Side-chain replacements in an antibody Fv against a Meloidogyne MSP domain

The starting design is an antibody Fv modelled against an MSP domain-containing protein from Meloidogyne, possibly a single domain of it. All structures and outcomes here are computed, so every statement about binding is a prediction, not a measurement.

Target: MAVQVDPPSVQLPAGGGNVALKLVNAGLEQRFAYKLRSSNNEHYRVNPVFGFVEPNSSATISVDRLPGPPKTDDRLEICFTTVPPDAADARSLFPPGSSGDFKLDVPVAAT

Starting design: VH: EVQLVESGGGLVQPGGSLRLSCAASGFTFSEYIIHWVRQAPGKGLEWVAATDSGFGTTTYADSVKGRFTISADTSKNTAYLQMNSLRAEDTAVYYCARTDYPDTFGFDYWGQGTLVTVSS VL: DIQMTQSPSSLSASVGDRVTITCRASQSIGSYLAWYQQKPGKAPKLLIYSASSLQSGVPSRFSGSRSGTDFTLTISSLQPEDFATYYCQQYYSGTTFGQGTKVEIK

A model of the two together, with the target as the first chain:
Amino acid sequence: MAVQVDPPSVQLPAGGGNVALKLVNAGLEQRFAYKLRSSNNEHYRVNPVFGFVEPNSSATISVDRLPGPPKTDDRLEICFTTVPPDAADARSLFPPGSSGDFKLDVPVAAT
Amino acid sequence: EVQLVESGGGLVQPGGSLRLSCAASGFTFSEYIIHWVRQAPGKGLEWVAATDSGFGTTTYADSVKGRFTISADTSKNTAYLQMNSLRAEDTAVYYCARTDYPDTFGFDYWGQGTLVTVSS
Amino acid sequence: DIQMTQSPSSLSASVGDRVTITCRASQSIGSYLAWYQQKPGKAPKLLIYSASSLQSGVPSRFSGSRSGTDFTLTISSLQPEDFATYYCQQYYSGTTFGQGTKVEIK
């Protein structure tokens, strides 16, 4: 309800490739900040790692797959937190030890 | 205050074993990747292994695969490097370090290092 | 295997000098590059990440830049505390360090 991801899962060639994720905030008032983590930091590069999703809007995240062995049980973990009205820096909203208010997992497979 | 403190280094014969510890404080262990990086005397830096206790994953440099095992105890905020079948070329100062955030950042904090000497 | 070729291996400079150190990657690594300072008997200290981003608490005389696969660390006005060895590190695929550049007082 709060934020949805499109596509809801990622498939990429094991030899390399790239895909865009859209974070969709269909709410009319609440702004969110996000932070990403990857279960496979060796073979995936994600950009940006921090950002905002404005109300009634979306944000785009680039996911690059580096060449490597096929693996079908990776995931991206996206943490979200509500944003104070005057926040300008998403990274500052995720201090050490913070996992935000809610999470989404995006399954990632490379074949 | 973020701190990493290595311990467990010492003198060991070839073929022997040692276990290094990296005690962490000032941050939530499961939110960071912990690395071991070594430096042979008078030489440059060489990455050894990493553990992400949040996702439960580990990775190793080819030079240590099958001989070294990295692990973590999140209840103690401590990472370990079990080193088996040690060789003279494993002689180095071993640092633990963390990645500030995954995928896009360098090693923002390092421990003081612990010396491992592998010699007959 | 991504190799990082760092140059020069050593240099001598005076306080106040502009110092330039380079690293060349054996293949494209984007901006996945960091610079570290290491003093004798001490652990490395992060200076620059993502090729050009200054780490918190690092003096503004340090800067990093990228041109293709060539990366540069610049110290605009060398200070007495800057005499150290400097390492680059790629983290695009695996982790590889350059061999280091020793900056010595002239």

Numbering is sequential along the heavy chain (HC), light chain (LC) and target. HC E31 and D52 form salt bridges with target K35 and R37, while HC F55 lies across target R37, S38, S39, R75 and E77. In CDR-H3, HC D100 pairs with target R91, and HC Y101 and F105 rest against target F50 and R91. LC Y32, Y91 and Y92 gather around target R45. Each variant is compared with the best design so far, the reference.

When HC T57→A/D100→L is introduced, the predicted complex is tighter. HC A57 grazes target S39 as threonine did, and HC L100 gives up the salt bridge to target R91. HC T59 now meets target E42, and HC F105 trades target R91 for N41 and R45. The salt bridge seems dispensable, though neither replacement can be credited alone. This becomes the reference.

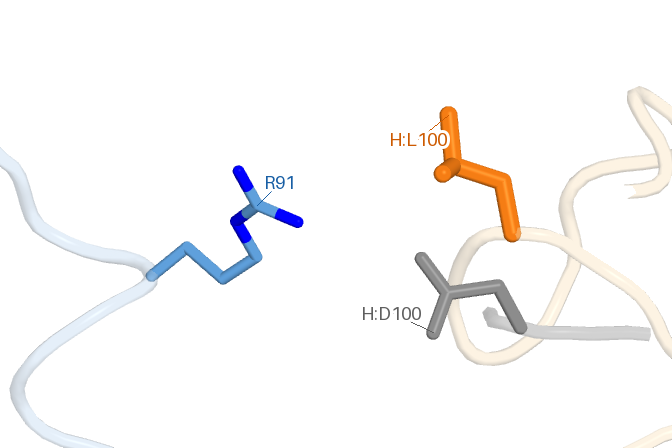
HC D100→L beside target R91, with the old side chain gray, the new one orange and target residues blue. In every panel, a dashed line is a polar contact in that particular model; the text follows the consensus of the predictions, so the two can differ.

Bottom line on HC T59→A/Y101→E: poorer predicted binding. Alanine loses the contact with target E42. HC E101 leaves target F50 and R91 for a salt bridge with R37, while the bridge from HC E31 to target K35 disappears. The new charge pair apparently cannot cover these losses, and the reference stays.

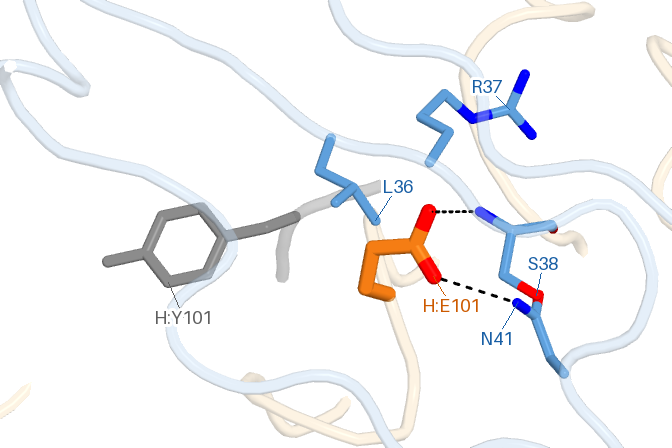
HC Y101→E near target L36, R37, S38 and N41, with the old binder laid onto the new pose.

With HC D52→E/Y101→F, the binder is predicted to bind much less tightly and has no reliable placement. HC D52 engaged target R37 and N41, and HC Y101 hydrogen-bonded to target R91. A longer acid and a ring without its hydroxyl could each upset this geometry.

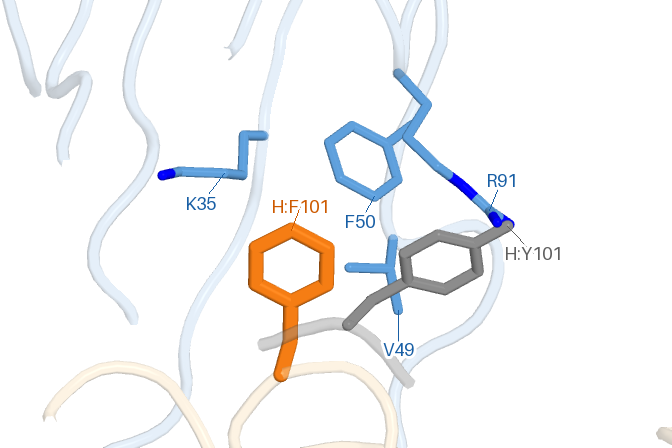
HC Y101→F near target K35, V49, F50 and R91.

When HC S30→E/E31→R is introduced, the modelled complex is far weaker, with no dependable pose. The backbone of HC S30 bonded to target R37, and HC E31 paired with target K35 and R37. Arginine would face those positive charges with another, a plausible cause.

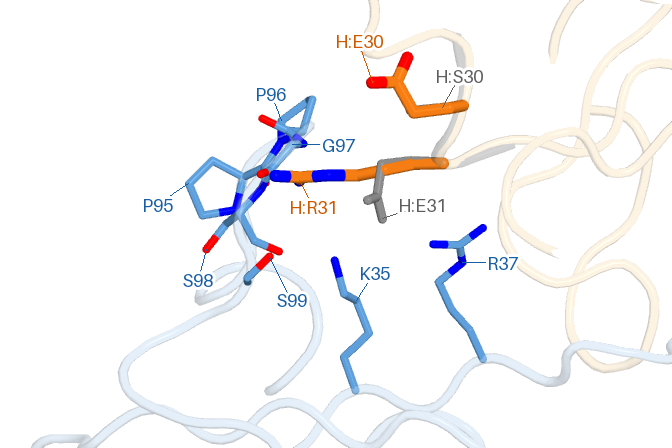
HC S30→E/E31→R near target K35, R37 and P95 to S99, with the variant laid onto the earlier pose.

Bottom line on HC Y101→E/T104→P: improved predicted binding. Replacing the ring that lay against target F50 and R91, HC E101 takes over the R37 salt bridge from HC D52 and hydrogen-bonds to target N41 and the S38 backbone. HC P104 sits against target V49, which threonine only brushed. HC Y32 gains a hydrogen bond to target R91, although HC R98 brings a like charge close. The same glutamate fared worse alongside HC T59→A, so its value seems to depend on context, perhaps a proline-stiffened loop or an intact HC T59. Both replacements enter the reference.

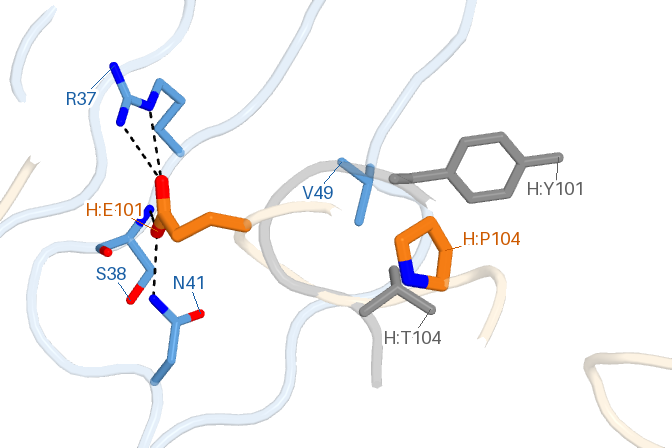
HC Y101→E/T104→P near target R37, S38, N41 and V49, with the old binder laid onto the new pose.

With HC F105→M/LC Y32→V, expected binding drops sharply and the pose is uncertain. The former rings lay against target F50 and R91, and against target R45, respectively. Flexible methionine and short valine probably cannot supply the flat faces that suit phenylalanine and arginine neighbours.

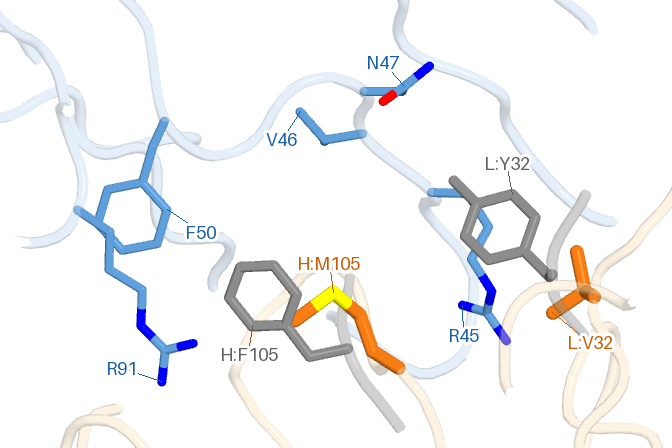
HC F105→M/LC Y32→V near target R45, V46, N47, F50 and R91.

When HC F55→L/F105→Y is introduced, the predicted complex is much weaker and cannot be placed with confidence. Leucine offers less surface to the target patch around R37 and R75, while tyrosine adds a hydroxyl near target F50 and R91. Either could be responsible.

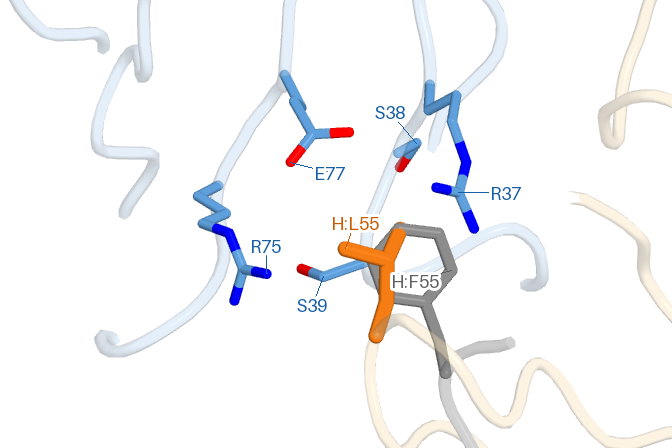
HC F55→L near target R37, S38, S39, R75 and E77.

Bottom line on LC Y32→T/Y91→P: far poorer predicted binding, without a settled pose. Threonine removes the ring beside target R45. LC Y91 touched that arginine only lightly, but proline may distort the CDR-L3 backbone.

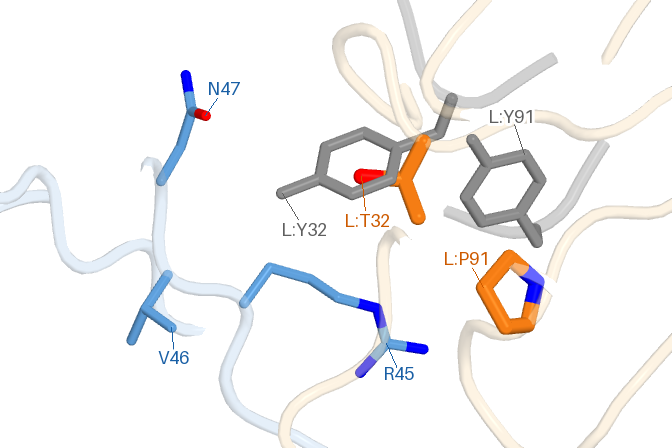
LC Y32→T/Y91→P near target R45, V46 and N47.

With HC I33→H/E101→T, modelled binding is far weaker and no trustworthy pose emerges. Both original residues contacted target N41. Threonine is uncharged and probably too short to reproduce the glutamate's bonds to target R37, S38 and N41, while histidine may fit poorly in the isoleucine's place.

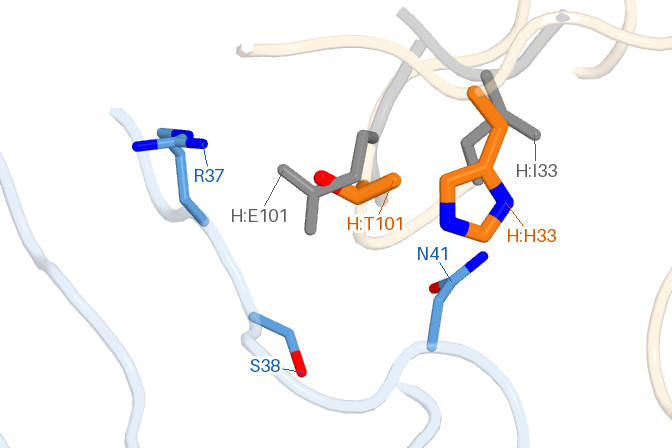
HC I33→H/E101→T near target R37, S38 and N41.

When HC F105→P/LC S93→R is introduced, the computed complex is much weaker, its arrangement unresolved. Proline removes the ring against target F50 and R91. Arginine puts a positive charge where serine skimmed target R45 and L66, possibly adding repulsion.

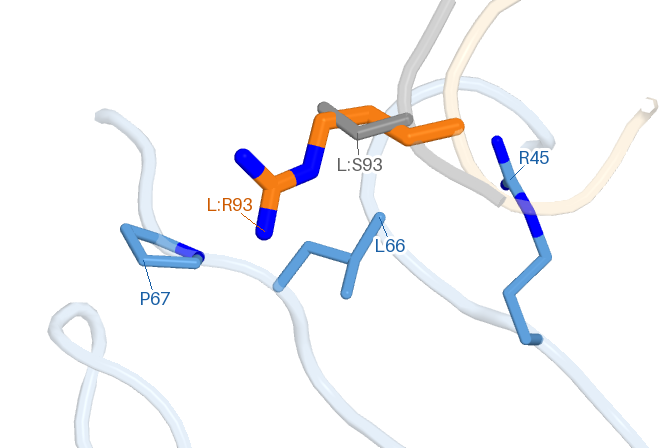
LC S93→R near target R45, L66 and P67.

Bottom line on HC Y32→F/F105→L: poorer predicted binding. Without its hydroxyl, HC position 32 loses the hydrogen bond to target R91. HC L105 still reaches R91 but misses target F50, and HC E101 loses its bond to the target S38 backbone. Even these conservative replacements seem to thin the interface.

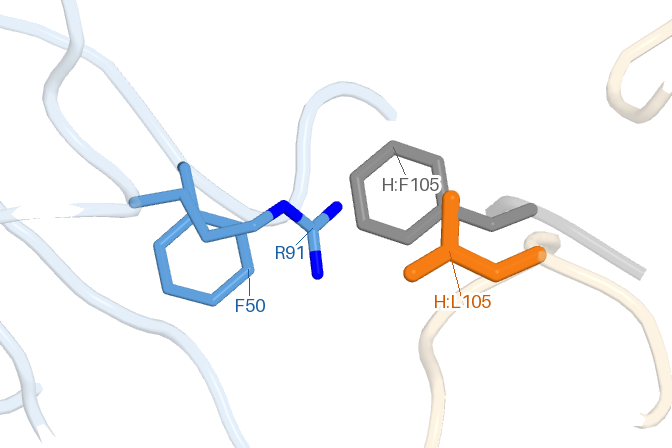
HC F105→L near target F50 and R91.

With LC Y91→S/G94→A, the binder is expected to bind much less tightly. Serine keeps a faint contact with target R45, alanine loses the glycine's, and HC Y32 no longer bonds to target R91. These small changes hardly explain so large a drop; the original residues may support loop shape or chain pairing.

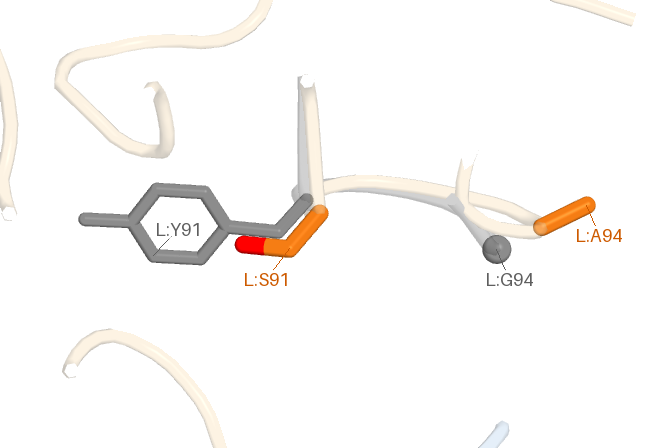
LC Y91→S/G94→A, with no target residue close enough to draw.

When HC F55→E/LC Y92→M is introduced, the predicted complex is far weaker and lacks a credible pose. Glutamate might pair with target R37 or R75, but it sacrifices a broad ring and would lie near target E77. Methionine removes the ring against target R45 and L66.

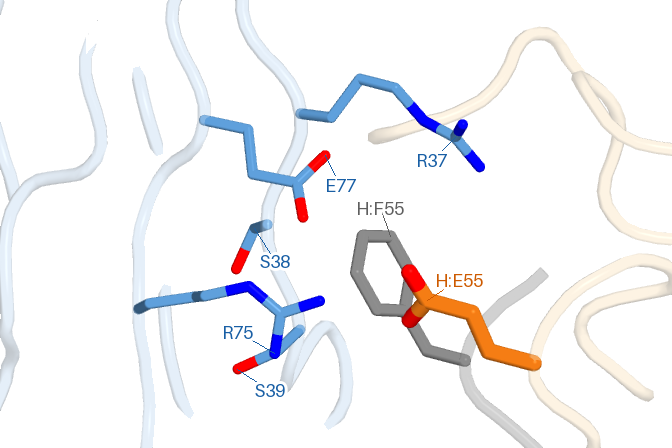
HC F55→E near target R37, S38, S39, R75 and E77, with the variant laid onto the earlier pose.

Bottom line on HC L100→S/LC Y91→A: much poorer predicted binding. Serine exchanges the leucine's contact with target F50 for a hydrogen bond to R91, and LC A91 bonds to target R45 through its backbone. The pose shifts, and HC T28 and E31 lose their hydrogen bonds to target G97. New polar contacts apparently do not make up for the missing bulk.

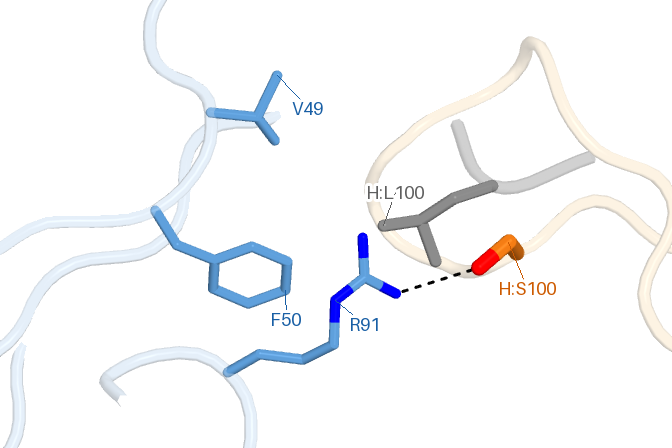
HC L100→S near target V49, F50 and R91.

With HC G56→D/LC S93→F, the binder is predicted to bind more tightly. HC position 56 makes no lasting target contact before or after. LC F93 settles against target L66 and P67, where serine merely skimmed R45 and L66, and HC R98 no longer crowds target R91. Covering that nonpolar patch is the likeliest explanation, though it is not tested alone. This becomes the reference.

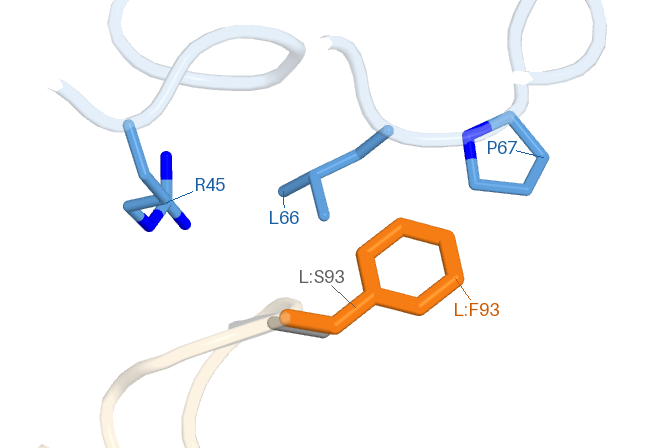
LC S93→F near target R45, L66 and P67.

The best design overall carries HC G56→D/T57→A/D100→L/Y101→E/T104→P and LC S93→F. It has a confidently modelled interface and is predicted to bind far better than the start.

Final design: VH: EVQLVESGGGLVQPGGSLRLSCAASGFTFSEYIIHWVRQAPGKGLEWVAATDSGFDATTYADSVKGRFTISADTSKNTAYLQMNSLRAEDTAVYYCARTLEPDPFGFDYWGQGTLVTVSS VL: DIQMTQSPSSLSASVGDRVTITCRASQSIGSYLAWYQQKPGKAPKLLIYSASSLQSGVPSRFSGSRSGTDFTLTISSLQPEDFATYYCQQYYFGTTFGQGTKVEIK

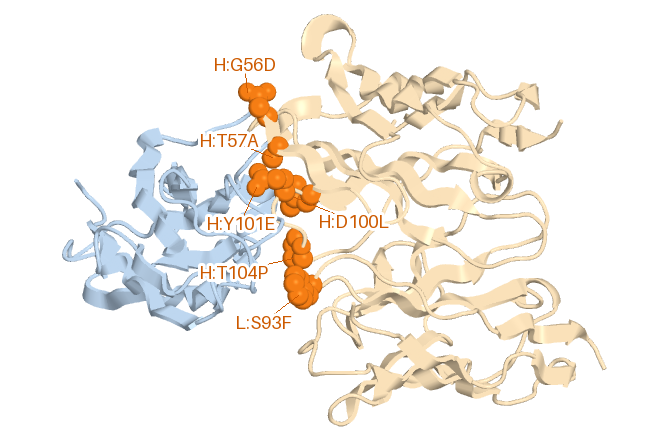
The final complex, with the target pale blue, the binder pale orange and side chains that differ from the start as orange spheres.

All replacements come in pairs, so preferences at single positions remain inferences. The predictions favor acids at HC 31 and 101 for target K35 and R37, with glutamate at 101 accompanied by HC P104 and T59. HC I33 and D52 complete the surroundings of target N41. They favor nonpolar contacts on target V49 and F50, supplied by HC L100, P102, P104 and F105, and phenylalanine at LC 93 for target L66 and P67. Rings are preferred around the target's arginines: HC F55 at R37 and R75, HC F105 at R91, and LC Y32 and Y92 at R45, with LC Y91 retained beside them. The predictions disfavor shrinking or removing these rings, adding positive charge near target K35, R37 or R45, and trading the nonpolar contact at HC 100 for a polar bond to target R91.